Client: The target is a bacterial DUF6036 domain-containing protein: MRRDVDAGRLGTFLRALGEAARGETTVYLTGGATAVLHGWRSSTVDVDLKLDPERDELLRALPALKERLEINVELASPDQFLPELPGWRERSLFIRREGPVTVRHYDLYAQALAKVERGHSRDLADVGAMLERGLVDAARLRELHAAIEPLLYRFPAVDPPTLRAALESALSRRCR

The starting minibinder is: NSSDYSGLSLAEAPEKLAELKAEYAALRERLFKLRSSGDSGEEASEEKAEIWREMKAVMEEYEEVADAEERRSQ

Predicted starting complex, target first:
């Protein structure tokens, strides 16, 4: 039975990936996993991540790890729904190393914009927590949104005026 | 083949983009329901993988049409 993932169970999973890897790769954590590790959530239903590169031995190991550790893991990340932000790799904060695996938070600004795009109440609460903790700042979010705005026409999930309005709404909520 | 040449009229391209957006949204909704169900079985895993492949294909077609429309409007 799959169960929610806390920081301890996430650590167990990351160590298992490190043991399975046969070469260098980066695991970018996103969504609920990032929230758990930063501490504004105690657990997450899914572990969403990006592998870069996607090594075959890791892809083959995932089904057995998900079953053995009873966790939901998805290869899902912000760049599947929005253009890559300029500088996203440099903003992807180091977490730890597990053997040849480097673990990072996917760029928190990209995560915040993706959450604004989805717009569910939990997503917007996460954006609020990120702003409140100083992990992202409003002026920089606006700059990065403006940088990708000319590319949004390529993304079927996005209506550019709606995203712009949603961002401003999310940023003004922190004043309440 | 009118779509190859000056093919898609100004009206046809927006309609195609709207169609692809609707298709993408439907796939995204199916994926959300599967993720929310908690089903960890092999059938559910295979269905999620297929949805991701379909979403990628729709996104690629969307990008092609959107890029062509963007170039034409310049």
């Amino acid at each position: 039975m799959r169960r929610d993932v806390d920081a301890g169970r996430l650590g167990t999973f990351l160590r298992a990936l490190g043991e399975a890897a046969r070469g260098e790769t980066t695991v970018y954590l996103t969504g609920g996993a990032t929230a758990v590790l930063h501490g504004w959530r105690s657990s997450t239903v899914d572990v969403d991540l990006k592998l870069d590169p996607e090594r075959d031995e890791l892809l083959r190991a995932l089904p057995a790890l998900k079953e053995r550790l009873e966790i939901n893991v998805e290869l899902a990340s912000p760049d599947q729904f929005l253009p890559e932000l300029p500088g996203w790799r440099e903003r992807s904060l180091f977490i730890r190393r597990e053997g040849p695996v480097t673990v990072r938070h996917y760029d928190l600004y990209a995560q915040a914009l993706a959450k604004v795009e989805r717009g569910h109440s939990r997503d917007l609460a996460d954006v609020g927590a990120m702003l409140e903790r100083g992990l992202v700042d409003a002026a920089r979010l606006r700059e990065l949104h403006a940088a990708i705005e000319p590319l949004l026409y390529r993304f079927p999930a996005v209506d550019p005026p709606t995203l712009r309005a949603a961002l401003e709404s999310a940023l003004s909520r922190r004043c309440r | 083949n009118s779509s190859d040449y000056s093919g898609l009229s100004l009206a046809e391209a927006p309609e195609k983009l709207a169609e692809l957006k609707a298709e993408y949204a439907a796939l995204r909704e199916r994926l959300f329901k599967l993720r929310s169900s908690g089903d960890s079985g092999e059938e559910a895993s295979e269905e999620k993988a297929e949805i991701w492949r379909e979403m990628k294909a729709v996104m690629e077609e969307y990008e092609e049409v959107a890029d062509a429309e963007e170039r034409r409007s310049q």

Consultant: All structures and binding effects here are computed predictions, not laboratory measurements.

Client: What does p.Arg28Leu/p.Trp52Met/p.Asp67Gln do? The original residues contact target Phe81 and Glu117; Ala76, Gln80 and Phe81; and Tyr153 and Arg154, respectively.

Consultant: Predicted affinity falls sharply. All three replacements merely graze the target, so lost salt bridges and aromatic packing probably share the blame.

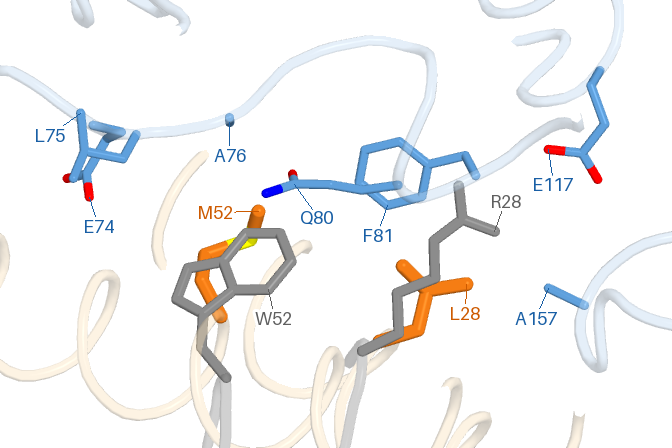
Binder p.Trp52Met and p.Arg28Leu near target Gln80, Phe81 and Glu117, with old side chains gray, new ones orange and target residues blue. Each close-up shows one of several predicted models, with close polar atoms joined by dashes; the description keeps to bonds found in a majority of the models.

Client: And p.Arg35Lys/p.Tyr62Ile/p.Glu63Asp? Binder Arg35 pairs with target Asp46 and Asp48, Tyr62 lies against target Arg154, Phe155 and Pro156, and Glu63 meets that same arginine.

Consultant: This mutant is a far poorer predicted binder. It has no reliable modelled placement, so contacts cannot explain the loss.

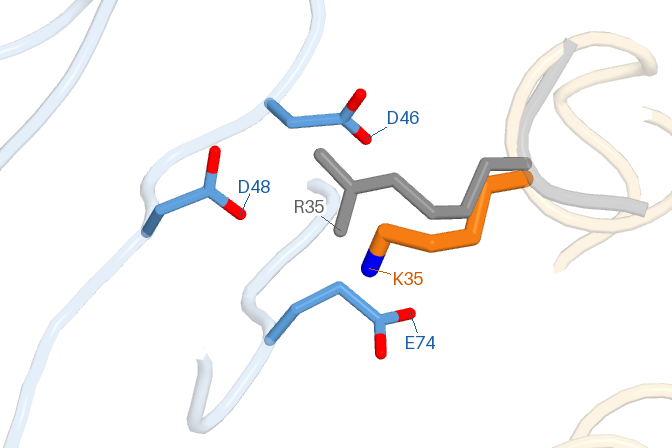
Binder p.Arg35Lys, overlaid on the earlier design's pose, beside target Asp46, Asp48 and Glu74.

Client: What about p.Arg35Lys/p.Trp52Arg/p.Tyr62Phe, at the positions facing the target's aspartates, Phe81 and Pro156?

Consultant: Predicted affinity is lower. Binder Lys35 keeps the salt bridges, Phe62 keeps the packing, and Arg52 pairs with target Glu74. Packing on target Phe81 disappears, but no single cause stands out.

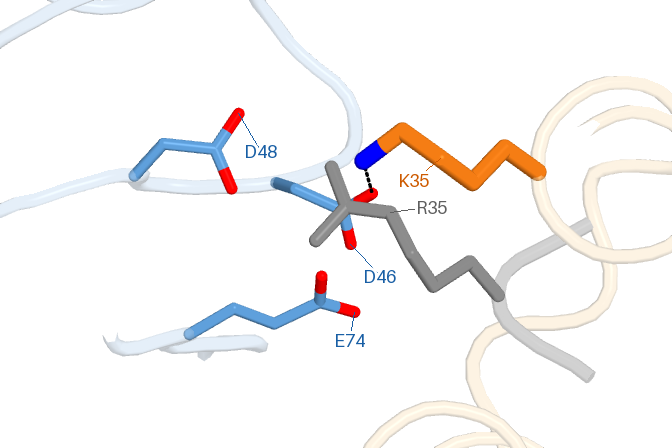
Binder p.Arg35Lys with target Asp46, Asp48 and Glu74.

Client: How does p.Ala25Ile/p.Trp52Arg/p.Glu63Asn/p.Ala66Leu fare? Binder Ala25 has no steady contact; the others touch target Phe81, Arg154 and Tyr153, respectively.

Consultant: It is predicted to boost binding and becomes the running best. Binder Ile25 reaches target Ala157, Arg52 pairs with target Glu74, Asn63 hydrogen-bonds to target Arg154, backbone included, and Leu66 covers target Tyr153 and Arg154. Added hydrophobic and polar contacts plausibly help together.

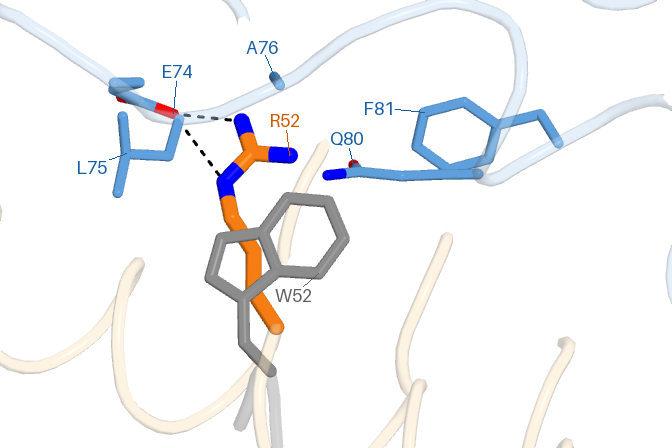
Binder p.Trp52Arg among target Glu74, Ala76, Gln80 and Phe81.

Client: From there, what of p.Tyr24Val/p.Arg28Phe/p.Arg52His/p.Asp67Thr? Binder Tyr24 rests on target Pro156 and Ala157; the others form salt bridges to target Glu117, Glu74 and Arg154, respectively.

Consultant: Predicted affinity drops. Binder Val24 loses target Ala157, and those salt bridges vanish. New packing, binder Phe28 on target Phe81 and His52 on target Ala76, apparently cannot compensate.

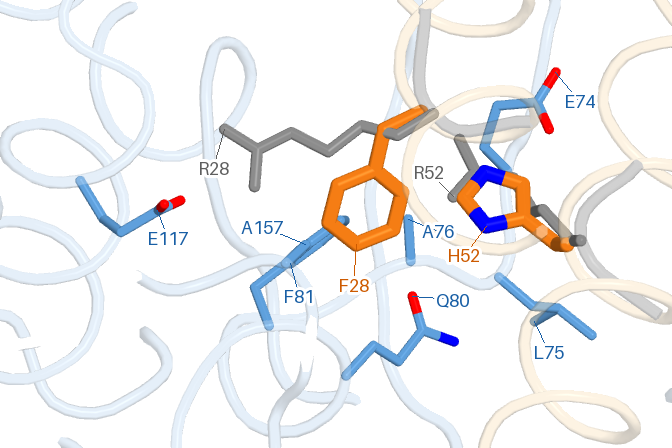
Binder p.Arg52His and p.Arg28Phe near target Glu74, Ala76, Phe81 and Glu117.

Client: And p.Pro14Ala/p.Glu42Val/p.Met59Phe? Binder Pro14 has no steady contact, Glu42 sits near target Glu67, and Met59 lies on target Phe155 and Pro156.

Consultant: Predicted affinity rises, making this the running best. Binder Ala14 stays clear, Val42 skims the target, and Phe59 keeps methionine's partners. Relieved charge repulsion and ring-to-ring packing may both contribute.

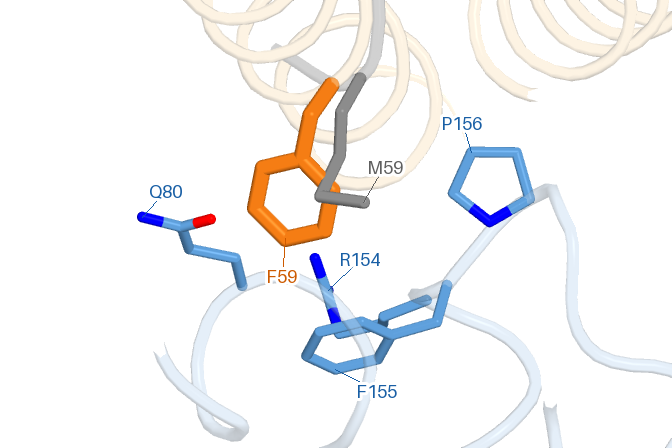
Binder p.Met59Phe beside target Phe155 and Pro156.

Client: What about p.Ser3Ala/p.Tyr24Phe/p.Arg35Lys/p.Ala57Val? Binder Tyr24 touches target Pro156 and Ala157, and Arg35 pairs with target Asp46, Asp48 and Glu74; the others lack steady contacts.

Consultant: Predicted affinity is essentially unchanged, so the running best stays. Binder Phe24 and Lys35 keep those partners, suggesting that a ring and a positive charge suffice there.

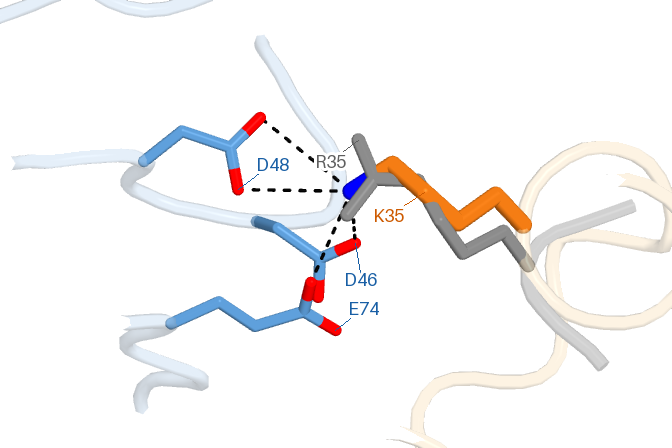
Binder p.Arg35Lys facing target Asp46, Asp48 and Glu74.

Client: How about p.Lys21Phe/p.Ser40Thr/p.Asn63Gln? Binder Lys21 touches target Pro156, while Ser40, in a loop, and Asn63 hydrogen-bond to target Arg2 and Arg154, respectively.

Consultant: It is predicted to diminish binding greatly. Each replacement keeps its partner, so the contacts leave this unexplained.

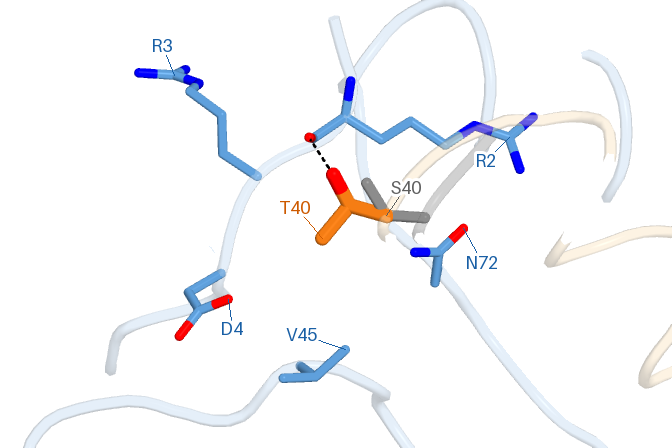
Binder p.Ser40Thr near target Arg2, Val45 and Asn72.

Client: And p.Phe32Asn/p.Ser40Tyr/p.Asn63Tyr/p.Leu66Val? The originals meet target His120, Arg2's backbone, Arg154, and Tyr153 with Arg154, respectively.

Consultant: Predicted affinity is much lower. Binder Asn32 hardly reaches target His120, and both tyrosines lose hydrogen bonds to the target backbone. These losses may outweigh binder Tyr40's added packing on target Val45 and Asn72; Val66 keeps its partners.

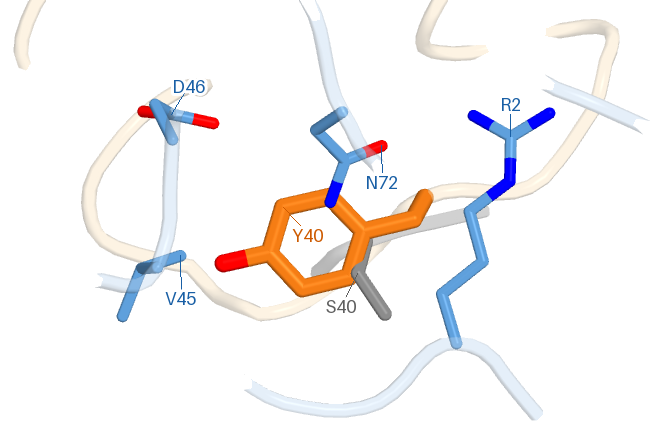
Binder p.Ser40Tyr with target Arg2, Val45 and Asn72.

Client: What does p.Ser40Trp/p.Lys48Asn/p.Arg52Asn do? Binder Ser40 bonds to target Arg2; Lys48 and Arg52 pair with target Glu74, the lysine also with Asp46.

Consultant: This is a poorer predicted binder. Binder Trp40 trades a hydrogen bond for packing, and the neutral asparagines cannot form salt bridges, probably leaving the target's acidic patch underserved.

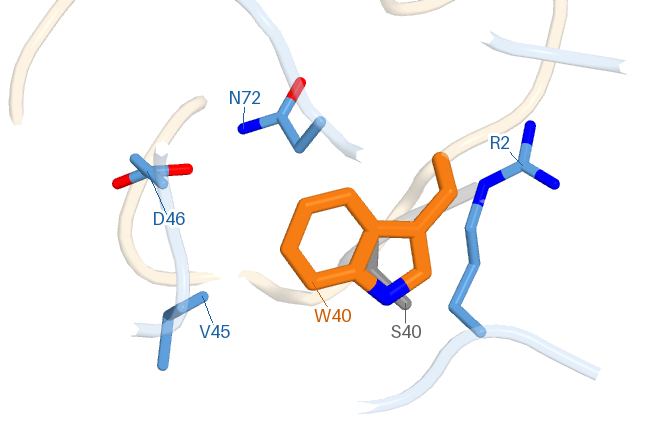
Binder p.Ser40Trp with target Arg2, Val45 and Asn72.

Client: What of p.Ser3Ala/p.Leu8Met/p.Lys33Gly/p.Arg35Lys? Of these, only binder Arg35 steadily contacts the target, at its acidic patch.

Consultant: Predicted affinity holds about level, and nothing is carried forward. Binder Lys35 preserves the salt bridges and the others remain off the interface, which likely explains the tolerance.

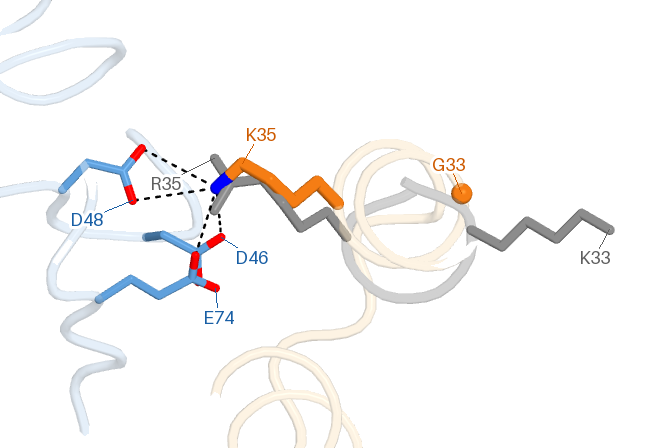
Binder p.Arg35Lys and p.Lys33Gly, shown with target Asp46, Asp48 and Glu74.

Client: And p.Arg35Lys/p.Arg52Tyr/p.Tyr62Trp/p.Glu70Lys? The binder arginines pair with the acidic patch, Tyr62 touches target Arg154 and Pro156, and Glu70 bonds to target Tyr153 and Arg154.

Consultant: There is little change in predicted affinity, so the running best stands. Binder Tyr52 spreads over target Glu74, Ala76 and Phe81, while Trp62 adds hydrogen bonding to the target backbone. These gains may offset the salt bridges lost to target Glu74 and Arg154.

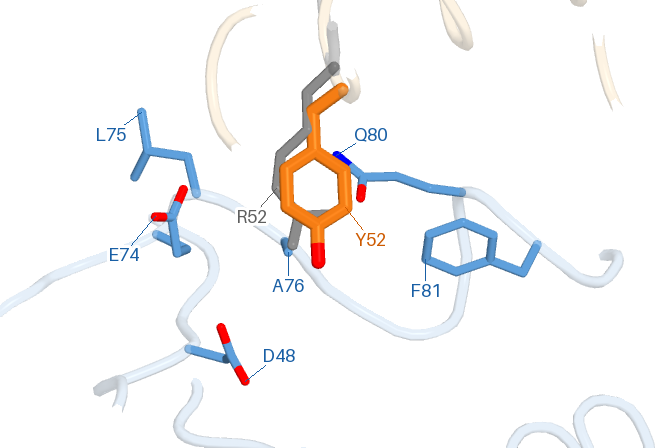
Binder p.Arg52Tyr near target Glu74, Ala76 and Phe81.

Client: How does p.Ile25Leu/p.Arg52His/p.Tyr62Met fare? The originals contact target Ala157, Glu74, and Arg154 with Pro156, respectively.

Consultant: Predicted affinity falls steeply. Binder Leu25 keeps its partner, but His52 only brushes the target and Met62 loses target Arg154. Giving up a salt bridge and an aromatic contact without compensation is the likely cost.

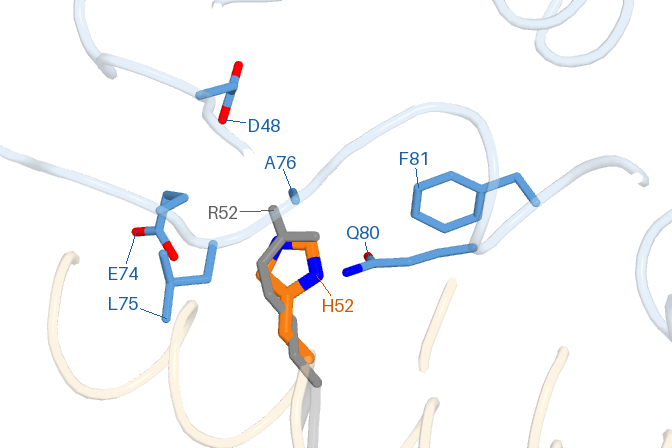
Binder p.Arg52His near target Glu74, Ala76, Gln80 and Phe81.

Client: What about p.Arg28Tyr/p.Val42Ile/p.Arg52Gln/p.Tyr62His? The binder arginines pair with target Glu117 and Glu74, Val42 grazes target Arg2, and Tyr62 touches target Arg154 and Pro156.

Consultant: It is predicted to diminish binding. Binder Ile42 rests on target Arg2 and His62 keeps its partners. Binder Tyr28 and Gln52 hydrogen-bond to target Glu117 and Leu75, respectively, perhaps weak replacements for salt bridges.

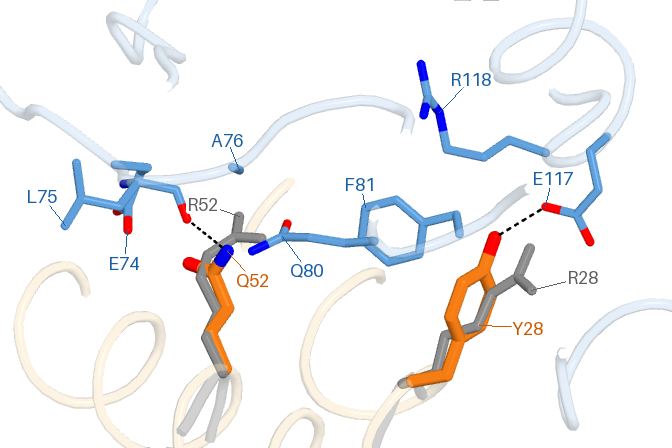
Binder p.Arg28Tyr and p.Arg52Gln near target Glu74, Leu75, Phe81 and Glu117.

Client: And p.Lys21Arg/p.Ile25Phe/p.Lys48His/p.Asp67Gly? The originals meet target Pro156, Ala157, Asp46 with Glu74, and Arg154, respectively.

Consultant: This mutant is a much poorer predicted binder. Binder Arg21 and Phe25 keep their partners, but His48 exchanges salt bridges for a hydrogen bond to target Glu74, and Gly67 loses contact. Weaker charge pairing probably hurts, and glycine may loosen the helix.

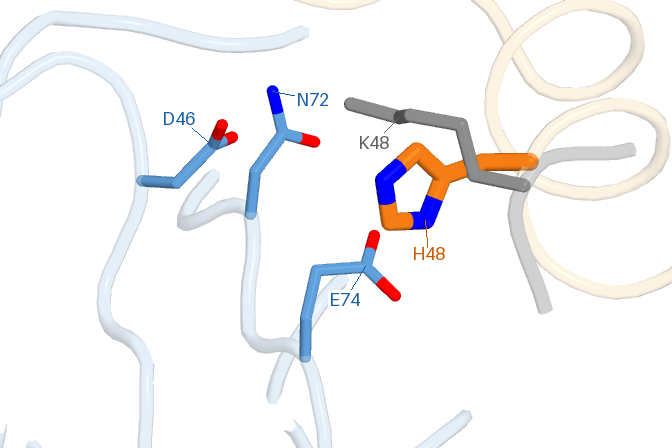
Binder p.Lys48His beside target Asp46, Asn72 and Glu74.

Client: Which design is best overall?

Consultant: The one carrying p.Pro14Ala/p.Ala25Ile/p.Glu42Val/p.Trp52Arg/p.Met59Phe/p.Glu63Asn/p.Ala66Leu, with a confidently modelled interface and far higher predicted affinity than the start: NSSDYSGLSLAEAAEKLAELKAEYIALRERLFKLRSSGDSGVEASEEKAEIRREMKAVFEEYNEVLDAEERRSQ

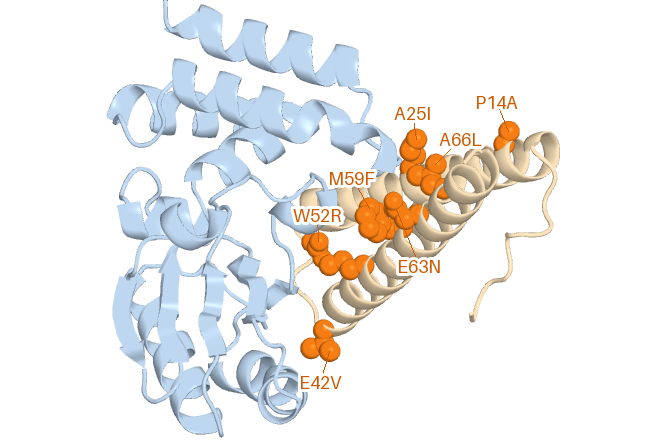
The final complex, target pale blue and binder pale orange, with side chains differing from the start as orange spheres.

Client: What does this target want from a binder?

Consultant: Substitutions came in groups, so individual roles are inferred. The predictions favor positive side chains at binder positions 35, 48 and 52 against target Asp46, Asp48 and Glu74, and arginine at 28 against target Glu117. Lysine can serve at 35, and tyrosine at 52 is tolerated alongside other changes.

Along target Tyr153 to Ala157, they favor aromatic rings at binder 24, 59 and 62, aliphatic packing at 25 and 66, asparagine at 63 and an acid at 67. Elsewhere, keep binder Ser40 for target Arg2's backbone and Phe32 for target His120.

They argue against an acid at binder 42, larger residues at 40 or 63, losing the ring at 62, and removing salt bridges without compensating contacts.